The starting design is a nanobody directed at a nuclear transport factor 2 family protein, and it sits across a patch of helices and adjoining loops. All structures here are computer models, and every effect on binding is predicted from them rather than measured.

Target sequence: MDTEKPQLEAMVNEYFQGLHTGDANRLAPLFHRDCVLKAPDLRRTLDEWLADVTTRPIPAHIGHPENYRILRVELAGSQAMVKVACPLPHGNFIDYLGFLKEDGVWKIVNKMYAPVTT

Starting nanobody: EVQLVESGGGVVQPGGSLRLSCAASGFTLSDYNMAWYRQAAGIERELIASIQDDGKTFYVDSVKGRFTISRDNSENTMYLQMNSLRAEDTGLYYCARAYDYGSLELYWGQGTLVTVSS

Computed backbone of the complex, before any changes:
């Protein structure tokens, strides 16, 4: 599975760029349409989350630093978890991105995230 | 005082077209991310389209290719051109403006009703 980890990392780098530029057209193709985005006391459909991304302040437009990082990649066959740090203008988040490979294509099927204080 | 006033709704046959307007006052429309939402009977408001302060647009899949969001900065007005209308496009259409930096809340207009029926 030597080619899978670089693919997942490339998708996550596109995820960071979509967040940084507030670009839902770059983000939407990374996600399965049935993905649910979950934080403490909050559940959002993909469309609800993309609405927030496009309406909130855009990090690139306000000069926010690009300090997004991949913290861990765990691959198991047709599934993966990628843990990332997303220091965004509205909060510092750790995201757990759950991926499935279906019909030869990786998609994010789960985003579980919470703000961190450090 | 921020105000958003939608207009242009009405009754139209399937396959027809309508152009909605959102007149903004109390702020410069092009300084903010703006959006159109739709609320059908018995469901929550859903994002239809957005236009960001840099002019970048996003459309949900159900309207992509049929609806066009735009703005006229000299009139401080946002538009939604709706073509190839379908019965499922019936609903109350709202324009929305992002709050200032650090907030995820939106300012809303009162809405304009669109009815697509034969």
């Amino acid at each position: 599975m030597d080619t899978e980890k670089p693919q997942l990392e490339a998708m996550v780098n596109e995820y960071f760029q979509g967040l940084h530029t507030g670009d839902a057209n770059r983000l939407a193709p990374l996600f399965h349409r049935d993905c649910v985005l979950k934080a403490p006391d909050l559940r959002r459909t993909l469309d609800e989350w993309l609405a927030d991304v496009t309406t909130r302040p855009i990090p690139a437009h306000i000069g926010h630093p690009e300090n997004y990082r991949i913290l861990r990649v765990e691959l198991a066959g047709s599934q993966a978890m990628v843990k990332v740090a997303c220091p965004l203008p509205h909060g510092n988040f750790i995201d757990y991105l759950g991926f499935l490979k279906e019909d030869g294509v990786w998609k994010i099927v789960n985003k579980m995230y919470a703000p961190v204080t450090t | 005082e921020v105000q958003l006033v939608e207009s242009g709704g009405g009754v139209v046959q399937p396959g027809g077209s309508l152009r909605l307007s959102c007149a903004a006052s109390g702020f410069t429309l092009s300084d903010y991310n703006m959006a159109w939402y739709r609320q059908a009977a018995g469901i929550e408001r859903e994002l239809i389209a957005s236009i960001q302060d840099d002019g970048k647009t996003f459309y949900v899949d159900s309207v992509k290719g049929r609806f066009t969001i735009s703005r006229d900065n000299s009139e401080n007005t946002m538009y939604l051109q709706m073509n190839s209308l379908r019965a499922e496009d019936t609903g109350l259409y709202y324009c929305a403006r992002a709050y200032d930096y650090g907030s995820l809340e939106l300012y809303w207009g009162q809405g304009t009703l669109v009815t697509v029926s034969s």

Numbering is sequential along each chain. In the binder's CDR2, F58 rests against target A24, L50 and T54, while S50, Q52, D53, D54, K56 and T57 supply hydrogen bonds. N33 in CDR1 bonds to the target backbone from T54 to R56. In CDR3, Y101 meets target P57 and P89, L104 meets target R56, and L106 meets target T55.

## Mutant 1: F58V

Q: I'm curious: does F58V leave the target bound more firmly?

A: No, far less firmly, by prediction. The binder's ring lies against target A24, L50 and T54, and with valine no reliable binding position emerges. Valine is probably too short to cover this helical patch. The starting design remains the reference, the best so far and the basis for the next mutant.

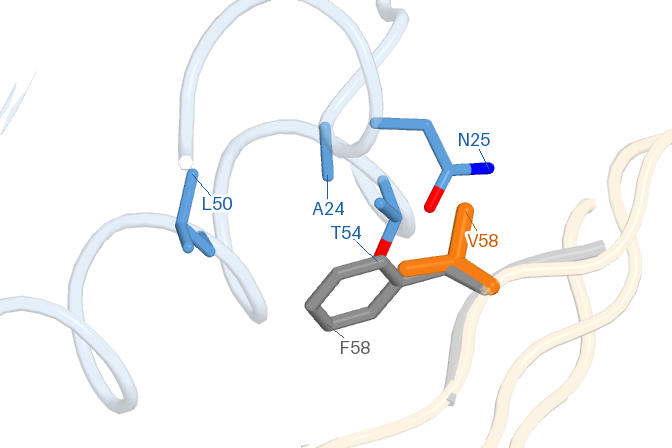
F58V laid onto the earlier pose, with the old side chain gray, the new one orange, and target A24, N25, L50 and T54 blue. Here and below, any dashes link polar atoms that lie close in one sampled model; the discussion ignores those that don't recur across predictions.

## Mutant 2: D54S

Q: What happens to affinity when D54S is introduced?

A: Predicted affinity falls sharply. Binder D54 touches and hydrogen-bonds to target H61, whereas the mutant cannot be placed with confidence. Serine may lack the reach or charge to engage the histidine.

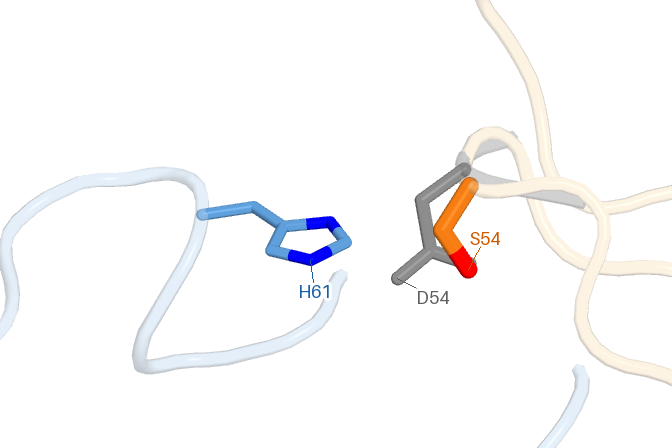
D54S beside target H61.

## Mutant 3: Q52T

Q: If Q52T were made, would binding suffer?

A: Yes, it is expected to suffer badly. Binder Q52 bonds to the backbone of target G22 and T54 and leans on I58. The mutant's placement is uncertain, perhaps because short, branched threonine cannot bridge these segments.

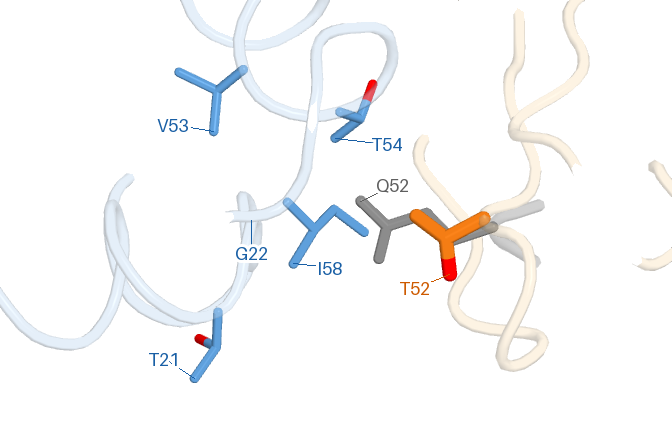
Q52T with target G22, T54 and I58.

## Mutant 4: K56Q

Q: Should K56Q go into affinity maturation?

A: No; it seems to undermine modelled binding severely. Binder K56 donates a hydrogen bond to the backbone of target T21, and glutamine yields no dependable complex. Losing a positive charge near target D23 may be the cause.

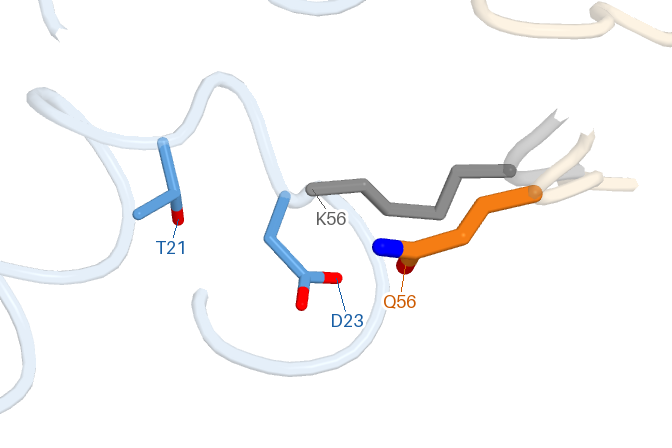
K56Q near target T21 and D23.

## Mutant 5: A98K

Q: Does binding survive A98K intact?

A: No, it is predicted to weaken greatly. A98 in the binder's CDR3 only grazes target T55, and the lysine mutant finds no convincing fit. There may be no room for a long, charged side chain.

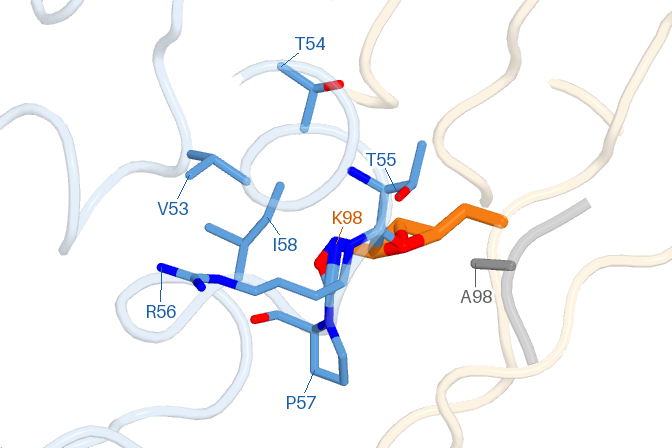
A98K alongside target V53 through I58.

## Mutant 6: Q52N

Q: Does Q52N hold the target more firmly than the reference does?

A: No, the computed hold is far weaker. Asparagine keeps the amide that glutamine offers to target G22 and T54, yet gives no trustworthy pose. It is one carbon shorter, which suggests that reach matters.

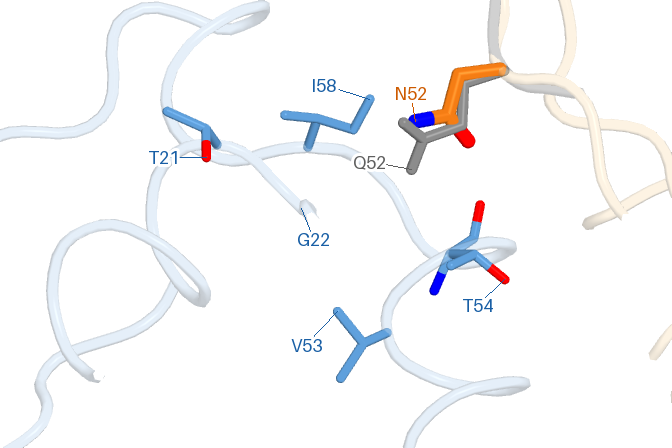
Q52N laid onto the earlier pose, near target G22, T54 and I58.

## Mutant 7: A98G

Q: How does affinity respond to A98G?

A: Predicted affinity rises greatly, and this mutant becomes the reference. Glycine, like alanine, only brushes target T55, but neighbouring binder Y99 gains a hydrogen bond to target D52, a backbone-to-backbone bond with T55 and contact with R56. Binder N33 loses its packing against target T54, as does binder L104 against target R56. Glycine's small size or flexibility plausibly lets CDR3 settle against the end of the target helix.

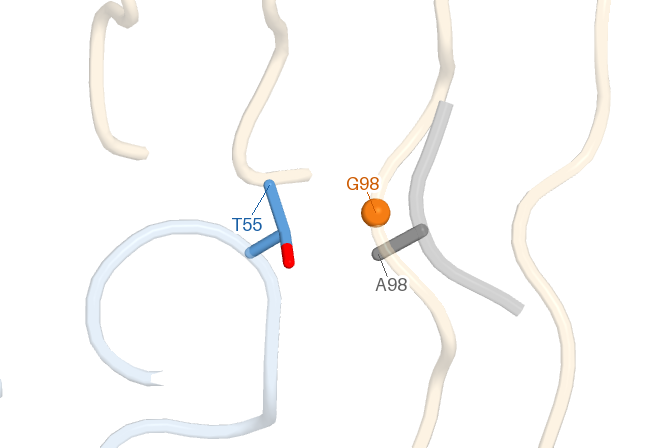
A98G next to target T55.

## Mutant 8: N33S

Q: Would binding suffer with N33S?

A: No, it is expected to hold steady. Serine keeps the bond to target T54's backbone and the contact with T55, but drops the bond to R56. Binder Q52 gains contact with target T54, possibly compensating. The reference keeps N33.

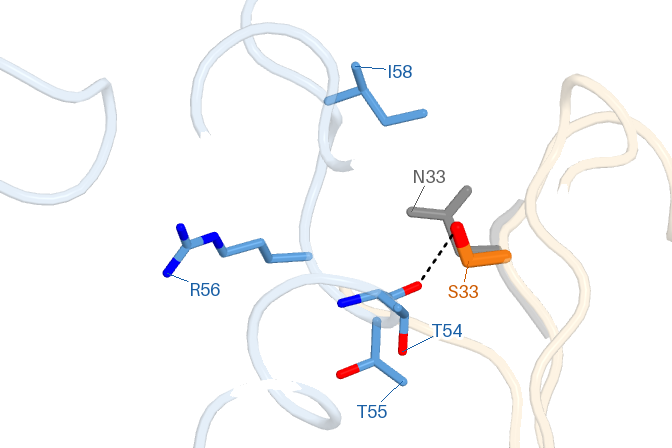
N33S with target T54, T55, R56 and I58.

## Mutant 9: Y99F

Q: Does Y99F belong in affinity maturation?

A: No; it appears to weaken predicted binding. Phenylalanine retains the backbone bond with target T55 and contact with R56, but loses the bond to D52 and contact with P57. Tyrosine's hydroxyl may help position the ring as well as form a bond.

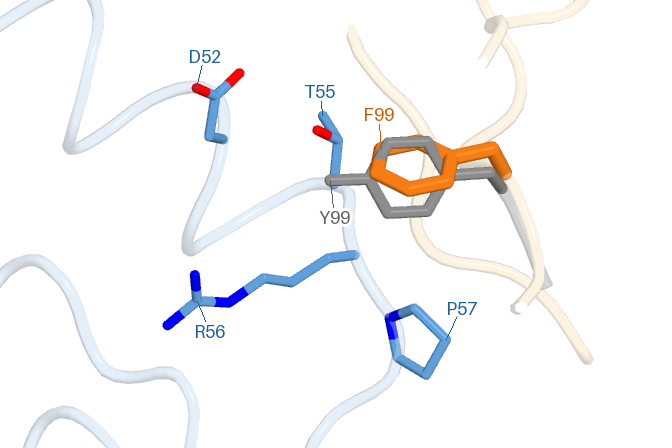
Y99F among target D52, T55, R56 and P57.

## Mutant 10: Q52W

Q: Does binding come through Q52W intact?

A: No, modelled binding weakens drastically. In the reference, glutamine bonds to target G22's backbone and rests on I58, while tryptophan leaves the pose unresolved. With shorter residues also faring poorly, the site seems to prefer a long, slender, polar side chain.

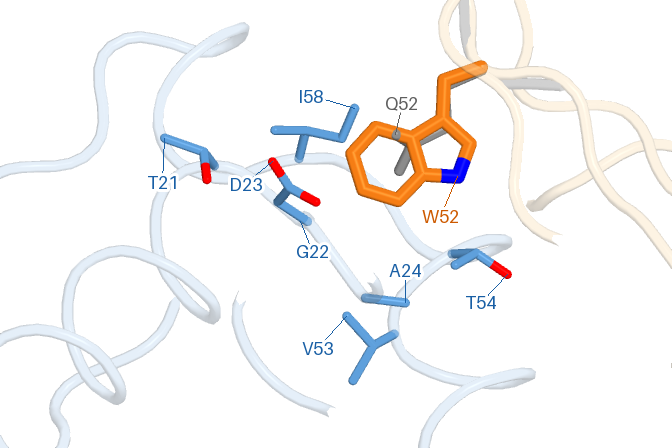
Q52W laid onto the earlier pose, near target G22, T54 and I58.

## Mutant 11: D54S with G98

Q: With A98G in place, does D54S leave the target bound more firmly?

A: No, far less firmly in the prediction. Aspartate lies against target H61, whereas serine makes no lasting contact. Binder N33 and Q52 also lose their packing against target T55 and I58, respectively. Binder V60 newly touches target D47, so the whole nanobody may have shifted.

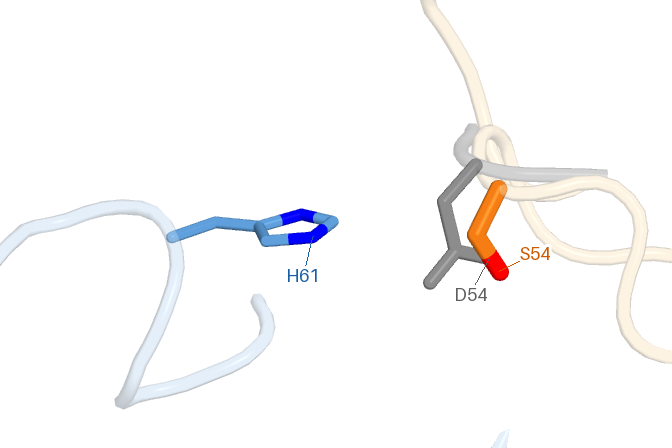
D54S facing target H61.

## Mutant 12: L106F

Q: What does L106F do to affinity?

A: Computed affinity stays about level, and the reference keeps leucine. Either side chain rests on target T55, suggesting tolerance for different hydrophobic shapes. Elsewhere, binder Q52 gains contact with target T54, and binder Y99 loses its bond to target D52.

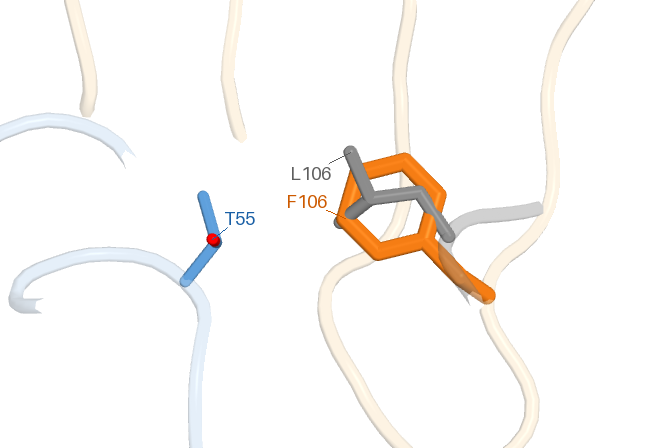
L106F beside target T55.

## Mutant 13: K56N

Q: If K56N were made, would binding suffer?

A: Yes, it is predicted to suffer. In this reference, lysine lies against target D23 and forms a salt bridge with it, while asparagine offers only a hydrogen bond. Both neutral amides tried here lose ground, pointing to a role for positive charge or length.

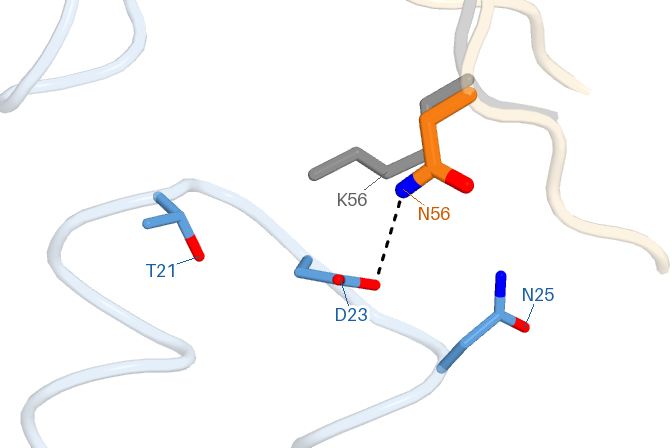
K56N with target T21, D23 and N25.

## Mutant 14: G98R

Q: Should G98R be taken into affinity maturation?

A: No; it seems to damage predicted binding heavily. Glycine scarcely meets target T55, and arginine produces no credible complex. As with lysine, bulk or charge probably keeps CDR3 from seating.

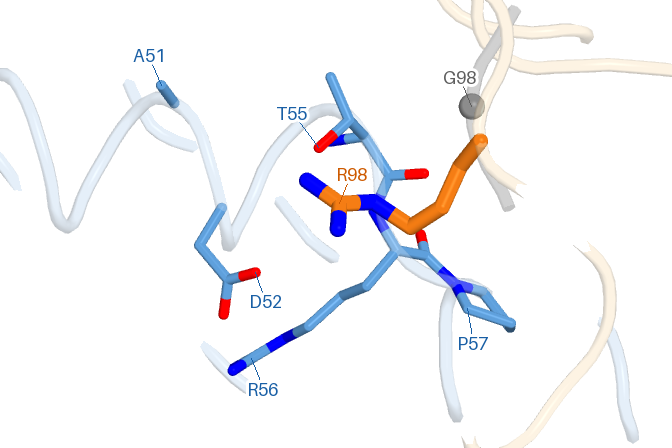
G98R laid onto the earlier pose, near target D52, T55 and R56.

## Mutant 15: L106D

Q: Does binding survive L106D intact?

A: No, it is computed to be much weaker. Leucine rests against target T55, but aspartate keeps no stable contact. A short, charged group is likely a poor partner for threonine's methyl, which leucine or phenylalanine could cover.

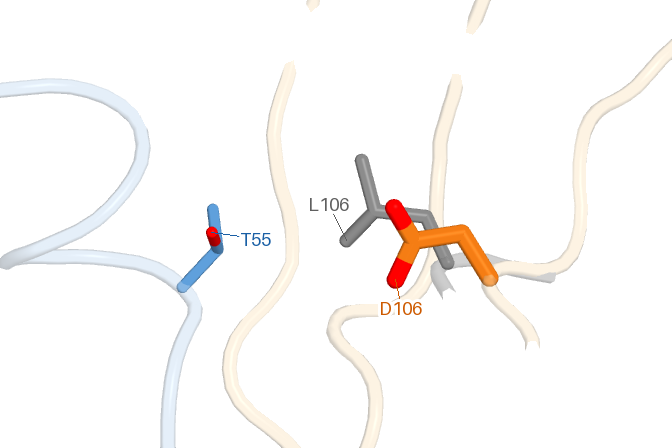
L106D near target T55.

## Mutant 16: Y101V

Q: I wonder, does Y101V grip the target more firmly than the reference?

A: No, the predicted grip is weaker. Tyrosine spans target P57, I62 and P89 and bonds to P89's backbone. Valine reaches only P57, presumably because it lacks both the broad ring that suits proline and the hydroxyl.

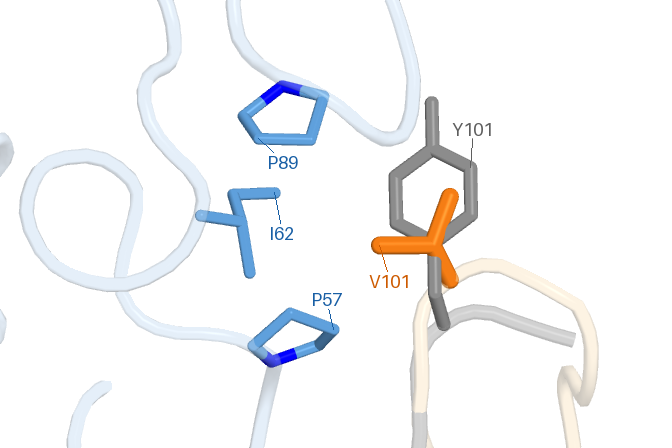
Y101V with target P57, I62 and P89.

## Mutant 17: D53T

Q: What happens to affinity when D53T is introduced?

A: Predicted affinity rises, and this mutant becomes the reference. Aspartate's hydrogen bond to target H61 gives way to glancing contact with I58 and H61. Binder Q52 gains packing against target T54, while binder Y101 loses it against target P89. These contacts do not clearly explain the gain.

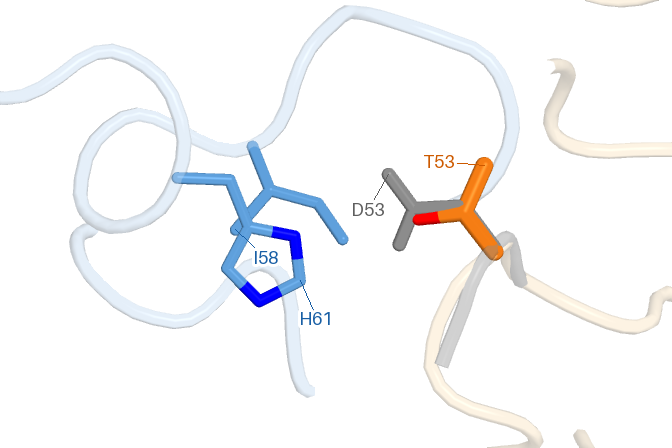
D53T beside target I58 and H61.

## What the predictions favor

The best design overall carries A98G and D53T. Its interface is modelled with confidence, and it is predicted to bind far better than the start.

Final nanobody: EVQLVESGGGVVQPGGSLRLSCAASGFTLSDYNMAWYRQAAGIERELIASIQTDGKTFYVDSVKGRFTISRDNSENTMYLQMNSLRAEDTGLYYCARGYDYGSLELYWGQGTLVTVSS

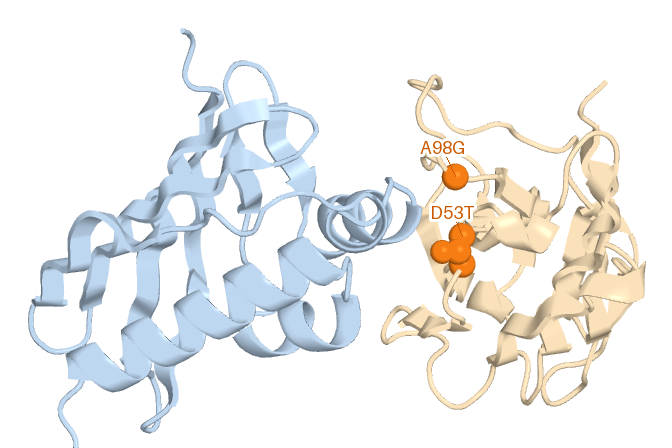
The final complex, with the target pale blue, the binder pale orange, and the changes A98G and D53T as orange spheres.

The predictions favor a binder that closes around the helix end at target T54 and T55. In CDR2, they favor aromatic F58 over target A24, L50 and T54, long, polar Q52 reaching target G22, acidic D54 against target H61, and positive K56 beside target T21 and D23. At binder position 53, threonine is preferred to aspartate.

In CDR3, they favor glycine at 98, tyrosines at 99 and 101, and a hydrophobic residue at 106, where leucine and phenylalanine fare alike. Binder position 33 accepts asparagine or serine. The predictions argue against shrinking binder positions 52, 58 or 101, putting tryptophan at 52, neutralizing 54 or 56, placing long basic side chains at 98, or introducing aspartate at 106.